# Minibinder mutations against a ribbon-helix-helix domain-containing protein

Target, a ribbon-helix-helix domain-containing protein: MCEVFVRQDPRRYEPVTRKLRLNGQSTSIRLEQAFWDILDEIAISEGQTTPGFLSTLQSEVLELEGEPVNFTSLLRCACLVQLELRGRGGQDFRDAARQVAQAA

Starting binder: SSLSSSEFFKFALLVLLIQKDSGGDIDIAELAEILLKMVEDGDETPIELLEKYKSMSPEEKKKFLEKMKAAAQ

The two are predicted to dock like this:
């Protein structure tokens, strides 16, 4: 459960790098811990591993011809949408949105 | 009422494209909230809205972005 976000622990937004294999390629992704937690929750709810889930998402981005997209920014935005959809739109949503805006 | 995994990824992509095209002039959290309401209240899915946005002319996009910016105020 994401109650940690309500308490505004600043370490939840410390960057964490994971080395993952995505679509057969070794990839390093640097992303804040709070977003990793959300991505892991999404993957579990989809019955996938986190690398499997991210591979699916990366494949969908590659299908969008002519539109360069920063993958890490997409991951942060997807976490924002997930928080809104799960009814966590109050302080957790505003905190996450602030972090996404600052990273841009 | 709730978005599927595929739909929320398309929605997230839509948010990023609009924010990029605005030059960052629109608060991303407010943009996401406005667009989620449009999807929930309207007849369009996130996929349909994304395709509609991509098919807009540059002038149509400018007008759309001005409306989003005004709504975000």
């Amino acid at each position: 459960m994401c109650e940690v976000f309500v308490r505004q622990d600043p370490r939840r937004y410390e960057p964490v790098t994971r080395k993952l294999r995505l679509n057969g390629q070794s990839t390093s992704i640097r992303l804040e811990q709070a977003f990793w937690d959300i991505l892991d929750e999404i993957a579990i709810s989809e019955g996938q591993t986190t690398p499997g889930f991210l591979s699916t998402l990366q494949s969908e981005v590659l299908e969008l011809e002519g539109e360069p997209v920063n993958f890490t920014s997409l991951l942060r935005c997807a976490c924002l949408v997930q928080l809104e959809l799960r009814g966590r739109g109050g302080q957790d949503f505003r905190d996450a949105a602030r972090q996404v805006a600052q990273a841009a | 009422s709730s978005l599927s995994s595929s739909e929320f990824f398309k929605f997230a992509l839509l948010v990023l494209l609009i924010q990029k095209d605005s030059g960052g002039d629109i608060d991303i959290a407010e943009l996401a909230e406005i667009l989620l309401k449009m999807v929930e209240d309207g007849d369009e899915t996130p996929i349909e809205l994304l395709e509609k946005y991509k098919s807009m002319s540059p002038e149509e996009k400018k007008k759309f972005l001005e409306k989003m910016k005004a709504a975000a105020q």

All structures and binding outcomes here were computed, not measured in experiments.

## Round 1: Phe11 to Leu

In the binder's first helix, mutating phenylalanine 11 to leucine replaced a ring that rested on target Val81. The variant was predicted to bind about as well as the starting design, which remained the parent. The binder sat differently, with Leu11 against target Leu85, so a smaller hydrophobic side chain seemed tolerable.

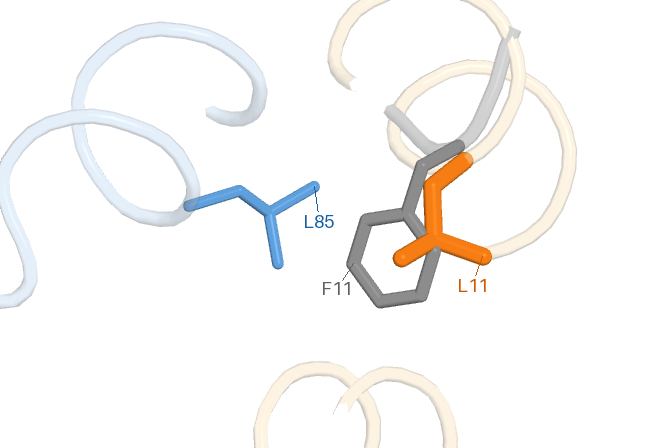
Phenylalanine 11 (gray) to leucine (orange) with target Leu85 (blue), the old binder overlaid on the new pose. Throughout, dashed lines are the polar contacts of just the one model drawn; the discussion ignores those that don't recur across predictions.

## Round 2: Phe8 to Ala, Phe9 to Lys, Ala12 to Glu

This round mutated phenylalanine 8 to alanine, phenylalanine 9 to lysine and alanine 12 to glutamate, all in the first helix. Phe8 had touched target Ile42, Ala78, Val81 and Leu85; Phe9, target Leu57 and Glu60; and Ala12, target Cys77 and Ala78.

The variant was predicted to bind worse and could not be placed reliably. Removing rings and adding charges probably suited this largely hydrophobic surface poorly.

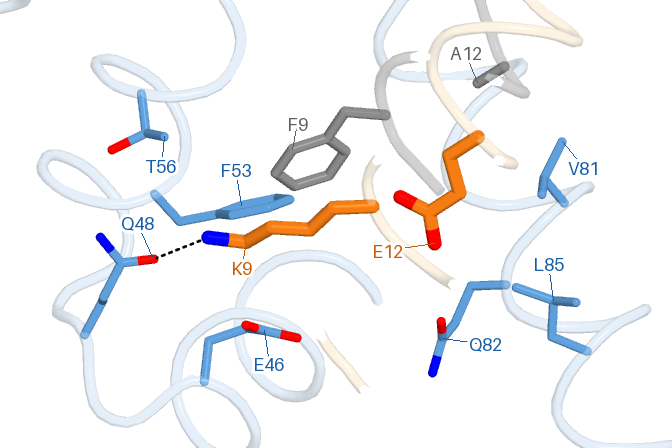
Phenylalanine 9 to lysine and alanine 12 to glutamate, with target Glu46, Phe53 and Val81.

## Round 3: Leu3 to Phe, Ala12 to Arg, Leu13 to Gly

Leucine 3 to phenylalanine altered a loop contact with target Leu85. With it came alanine 12 to arginine, facing target Cys77 and Ala78, and leucine 13 to glycine, facing target Leu64 and Val69.

Predicted binding was weaker, and the pose uncertain. Arginine may have been too bulky, while glycine removes packing and tends to loosen helices.

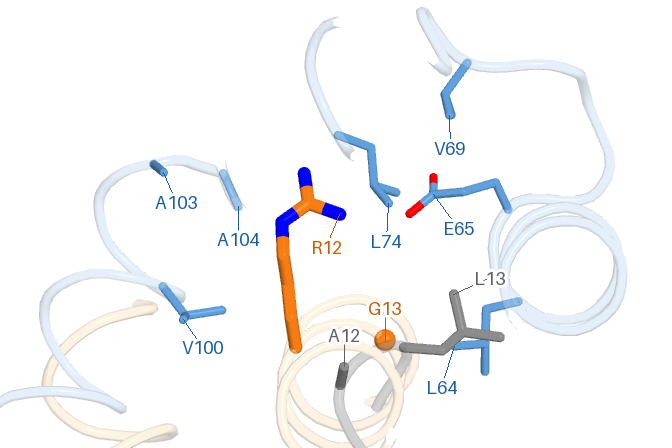
Alanine 12 to arginine and leucine 13 to glycine, with target Leu64, Val69 and Leu74.

## Round 4: Phe11 to Leu, Gln19 to Leu, Lys54 to Glu

Phenylalanine 11 to leucine, beside target Val81, returned with glutamine 19 to leucine and lysine 54 to glutamate. Gln19 in the first helix had only grazed target Ala104, and Lys54 in the third had brushed target Leu64.

The combination was predicted to bind worse, with no dependable pose. Since Leu11 alone was neutral, suspicion fell on its companions, though their faint contacts offered little explanation.

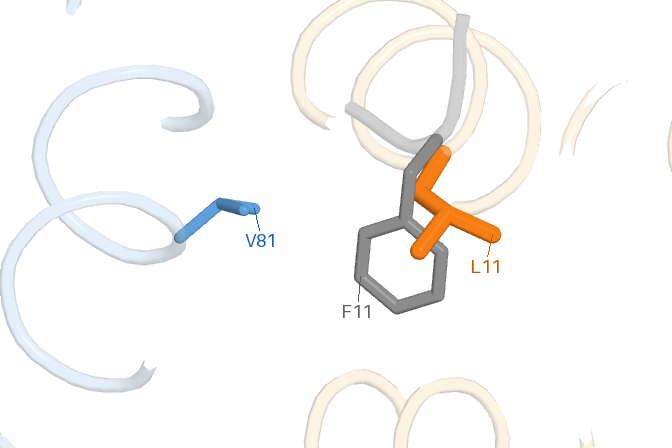
Phenylalanine 11 to leucine with target Val81, the variant overlaid on the parent's pose.

## Round 5: Val15 to Ala, Leu17 to Tyr, Lys20 to Glu

Next came valine 15 to alanine, leucine 17 to tyrosine and lysine 20 to glutamate. These first-helix residues had met target Cys77, Glu67 and, marginally, Pro68, respectively.

The design was predicted to bind more weakly, and its placement was unclear. One possibility is that a new negative charge was unwelcome near the target's acidic loop.

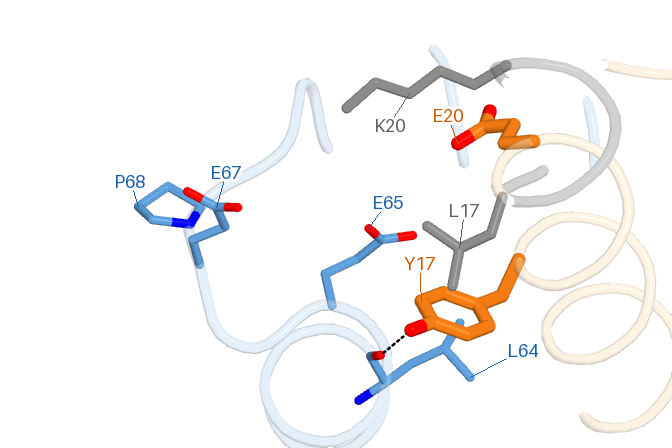
Leucine 17 to tyrosine and lysine 20 to glutamate, with target Glu65, Glu67 and Pro68.

## Round 6: Lys10 to Arg, Ala12 to Lys, Glu33 to Gln

The mutations were lysine 10 to arginine, alanine 12 to lysine and glutamate 33 to glutamine. Lys10 had skimmed target Glu60, Ala12 lay against target Cys77 and Ala78, and Glu33, in the second helix, touched target Phe93 near the like-charged Glu84.

Binding was predicted to worsen, and no trustworthy pose emerged. Burying lysine at position 12 could have outweighed any relief from neutralizing Glu33.

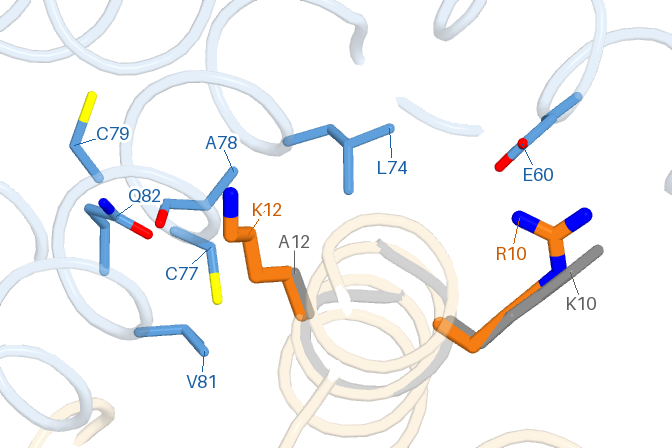
Alanine 12 to lysine and lysine 10 to arginine, overlaid on the parent's pose, with target Glu60, Cys77 and Ala78.

## Round 7: Phe9 to Trp, Ala12 to Phe, Ile28 to Trp

Phenylalanine 9 to tryptophan enlarged the residue against target Leu57 and Glu60, and alanine 12 to phenylalanine did likewise at target Cys77 and Ala78. In the second helix, isoleucine 28 to tryptophan changed a contact with target Val100.

This variant was predicted to bind worse. Its contacts were unresolved, but the larger rings plausibly crowded the interface.

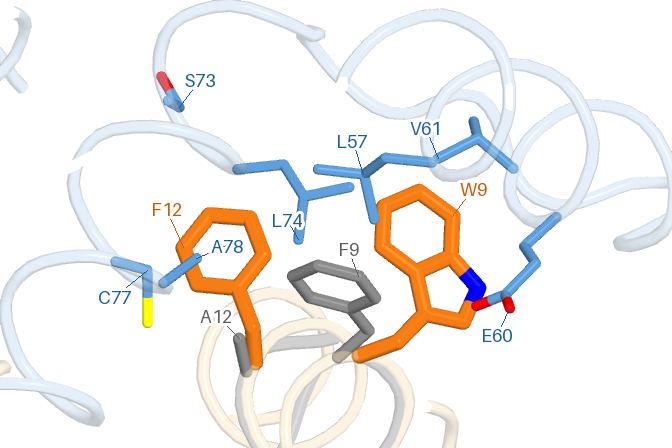
Phenylalanine 9 to tryptophan and alanine 12 to phenylalanine, overlaid on the parent's pose, with target Leu57, Glu60 and Ala78.

## Round 8: Ser5 to Asp

Serine 5 to aspartate changed a first-helix residue that hydrogen-bonded to target Glu46. With this mutation alone, the design was predicted to bind more weakly and lacked a reliable pose. Aspartate probably replaced a hydrogen bond with repulsion between acids.

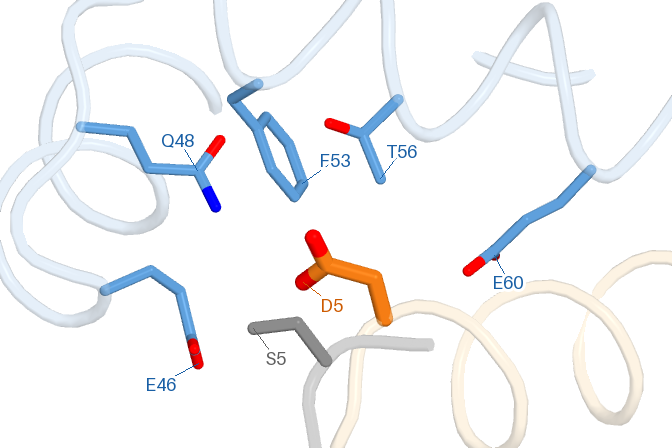
Serine 5 to aspartate, with target Glu46, Gln48 and Phe53.

## Round 9: Phe11 to Trp

Phenylalanine 11 to tryptophan enlarged the ring against target Val81. The variant was predicted to bind worse, and its position remained doubtful. Since leucine had been tolerated, tryptophan was likely too large.

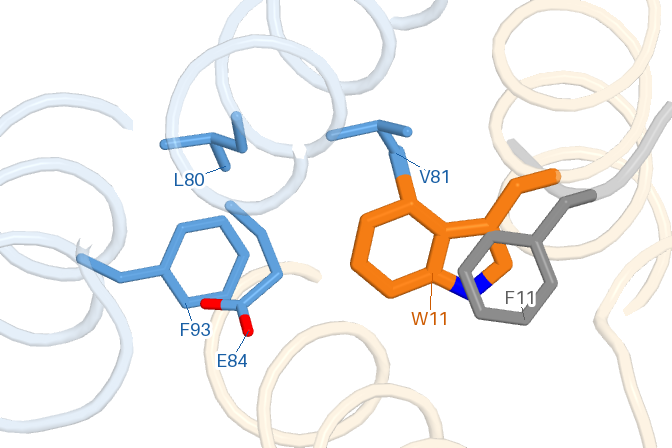
Phenylalanine 11 to tryptophan, with target Leu80, Val81, Glu84 and Phe93.

## Round 10: Phe9 to Ile, Leu16 to Asn, Leu36 to Val

This round combined phenylalanine 9 to isoleucine, leucine 16 to asparagine and leucine 36 to valine. In the first helix, Phe9 had touched target Leu57 and Glu60, and Leu16 had touched target Ser73 and Leu74. In the second, Leu36 met target Glu84.

The design was predicted to bind better and became the parent. Ile9 kept the old neighbors, Asn16 added a hydrogen bond to target Ser73 and contact with Cys77, and Val36 also reached target Leu85. The binder shifted, bringing Lys10 onto target Leu64 and moving Ile28 from target Val100 to Cys77. Smaller side chains may have let the helices settle better, though no mutation could be credited individually.

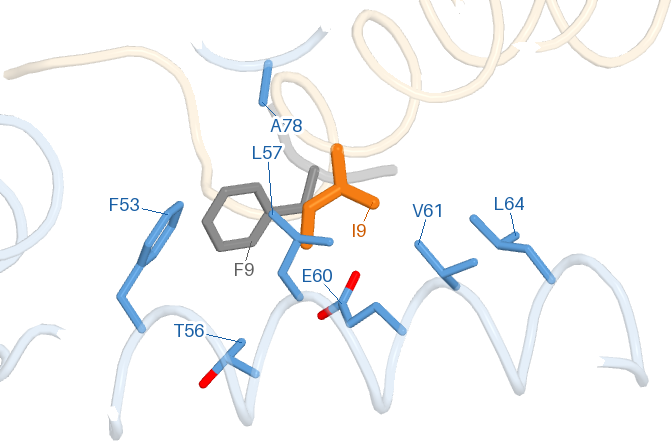
Phenylalanine 9 to isoleucine, with target Phe53, Leu57 and Glu60.

## Round 11: Ala12 to Leu, Leu13 to Ser, Leu17 to Met

The new parent received alanine 12 to leucine, leucine 13 to serine and leucine 17 to methionine. Ala12 had faced target Ala78, while Leu13 met target Leu64 and Glu65, and Leu17 scarcely reached that glutamate.

The result was predicted to bind far worse, without a credible pose. Crowding at position 12 and lost hydrophobic packing at 13 were plausible causes.

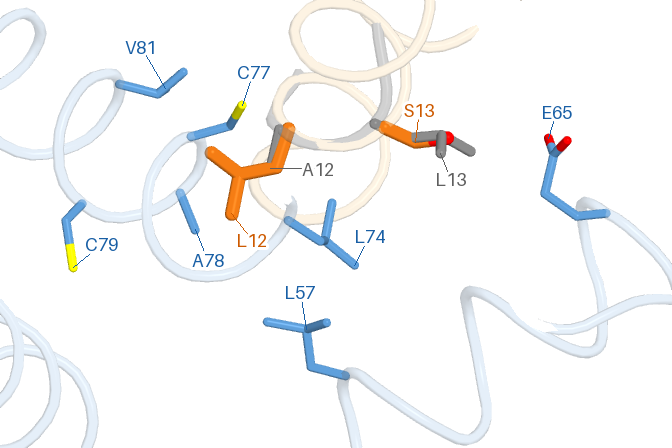
Alanine 12 to leucine and leucine 13 to serine, overlaid on the parent's pose, with target Glu65, Leu74 and Ala78.

## Round 12: Phe8 to Tyr, Leu13 to Lys, Glu40 to Asn

Phenylalanine 8 to tyrosine added a hydroxyl to the ring nestled among target Ile42, Phe53, Ala78, Val81 and Gln82. Alongside came leucine 13 to lysine, against target Leu64 and Glu65, and glutamate 40 to asparagine, where the second helix grazed target Leu85.

Predicted binding was much weaker, and the arrangement uncertain. Putting a hydroxyl and a charge into hydrophobic contacts may have been costly.

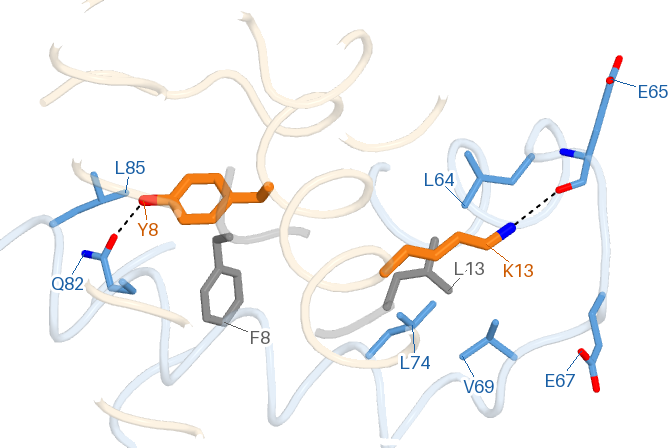
Phenylalanine 8 to tyrosine and leucine 13 to lysine, with target Leu64, Glu65, Gln82 and Leu85.

## Round 13: Phe8 to Ile, Leu13 to Pro, Asp27 to Glu

Phenylalanine 8 to isoleucine and leucine 13 to proline revisited the contacts around target Ile42 and Leu64, respectively. Aspartate 27 to glutamate changed a loop residue with no consistent target partner.

The variant was predicted to bind far more weakly and could not be positioned with confidence. Proline likely disrupted the first helix, and isoleucine may have underfilled the ring's pocket.

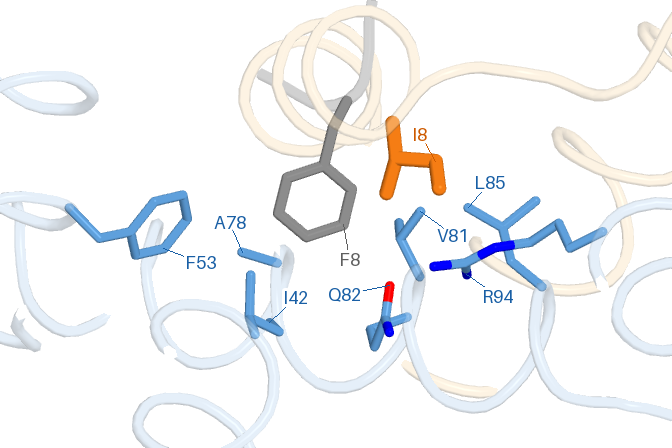
Phenylalanine 8 to isoleucine, overlaid on the parent's pose, with target Ile42, Phe53 and Val81.

## Round 14: Ala32 to Tyr

Alanine 32 to tyrosine put a ring where the second helix lay against target Leu80 and Val81. The design was predicted to bind worse.

Tyr32 hydrogen-bonded to the backbone of target Cys77 and reached Phe93, but the binder shifted. Its Val15 and Ile28 left target Cys77, and its Asn16 lost target Leu74. The contacts gained apparently did not repay those disturbed.

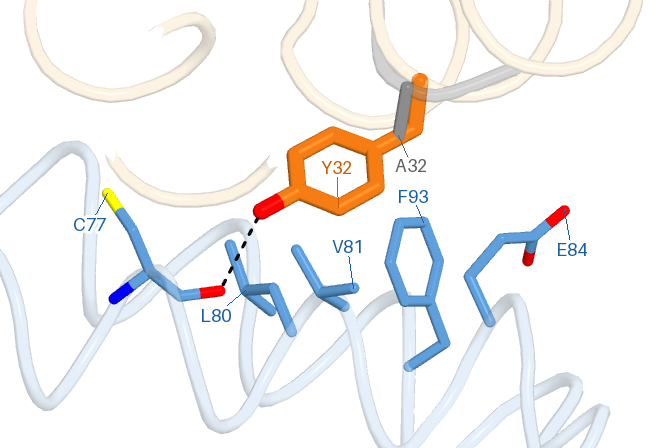
Alanine 32 to tyrosine with target Cys77, Leu80, Val81 and Phe93, the old binder overlaid on the new pose.

## Round 15: Lys10 to Tyr, Phe11 to Tyr, Val36 to Met

Lysine 10 to tyrosine and phenylalanine 11 to tyrosine changed contacts with target Leu64 and Val81, respectively. Valine 36 to methionine altered the residue against target Glu84 and Leu85.

The variant was predicted to bind more weakly. Each position kept its partners and Met36 added target Val81, but the pose moved and binder Ala32 lost target Leu80 and Val81. Extra bulk may have propped the second helix away.

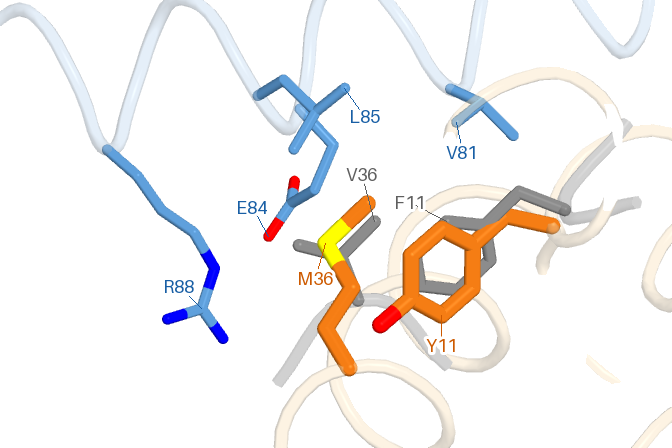
Valine 36 to methionine and phenylalanine 11 to tyrosine, with target Val81, Glu84 and Leu85.

## Round 16: Glu33 to Arg

Glutamate 33 to arginine reversed a negative charge lying against target Glu84. The variant was predicted to bind more tightly and became the parent. Arg33 still touched that glutamate without a clear salt bridge, so relief of repulsion was the likeliest reason.

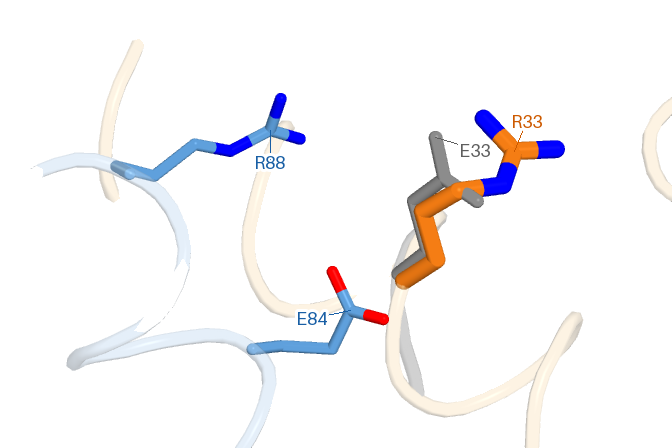
Glutamate 33 to arginine, with target Glu84 and Arg88.

## Round 17: Phe11 to Ile, Asn16 to Ala, Val36 to Leu

Here the mutations were phenylalanine 11 to isoleucine, asparagine 16 to alanine and valine 36 to leucine. Phe11 had rested on target Val81, and Val36 on target Glu84 and Leu85. Asn16 had hydrogen-bonded to target Ser73 and touched Leu74 and Cys77.

The design was predicted to bind far better, and all three mutations were kept. Ile11 stayed on target Val81, which Leu36 now reached too. Ala16 gave up the hydrogen bond but retained target Leu74 and Cys77. A snugger hydrophobic fit was plausible, although these modest changes did not fully explain so large a gain.

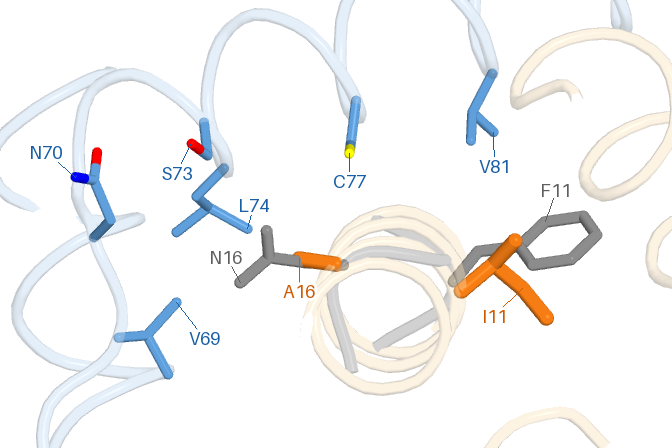
Asparagine 16 to alanine and phenylalanine 11 to isoleucine, with target Ser73, Leu74, Cys77 and Val81.

## The final design

Round 17 gave the best design overall, predicted to bind far more tightly than the start. It carried Ile9, Ile11, Ala16 and Arg33, with position 36 back at leucine.

Final binder: SSLSSSEFIKIALLVALIQKDSGGDIDIAELARILLKMVEDGDETPIELLEKYKSMSPEEKKKFLEKMKAAAQ

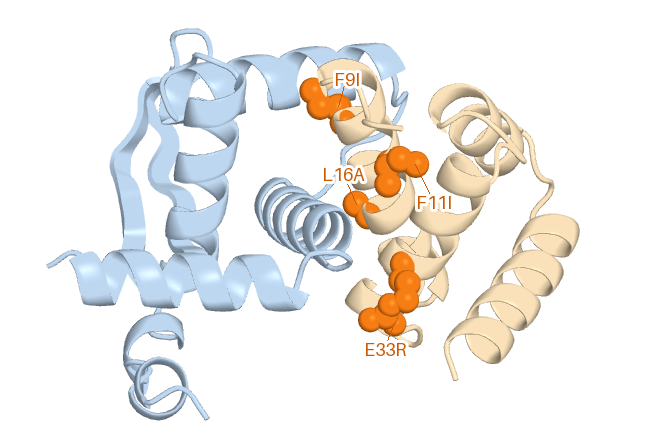
The final complex, with the target pale blue, the binder pale orange and side chains that differ from the start as orange spheres.

## What this target wants from a binder

The predictions favored a hydrophobic first helix with well-matched side chain sizes. Binder Phe8 sat among target Ile42, Ala78, Val81 and Leu85, while the aliphatic Ile9, Ile11 and Leu13 covered target Leu57, Val81 and Leu64, respectively. Small alanines at 12 and 16 faced the target helix carrying Leu74 to Ala78. Most of these preferences came from combined mutations, so individual contributions remained uncertain.

On the second helix, the favored pattern was a small Ala32, a hydrophobic Leu36 and a positive Arg33, which formed a salt bridge with target Glu84 in the final model. Other target acids also had complementary partners: Glu46 hydrogen-bonded to binder Ser5, and Glu67 paired with binder Lys20.

The predictions argued most directly against acids at binder positions 5 and 33, tryptophan at 11 and tyrosine at 32. Every combination that replaced Phe8, enlarged Ala12 or removed Leu13 was also predicted to bind worse.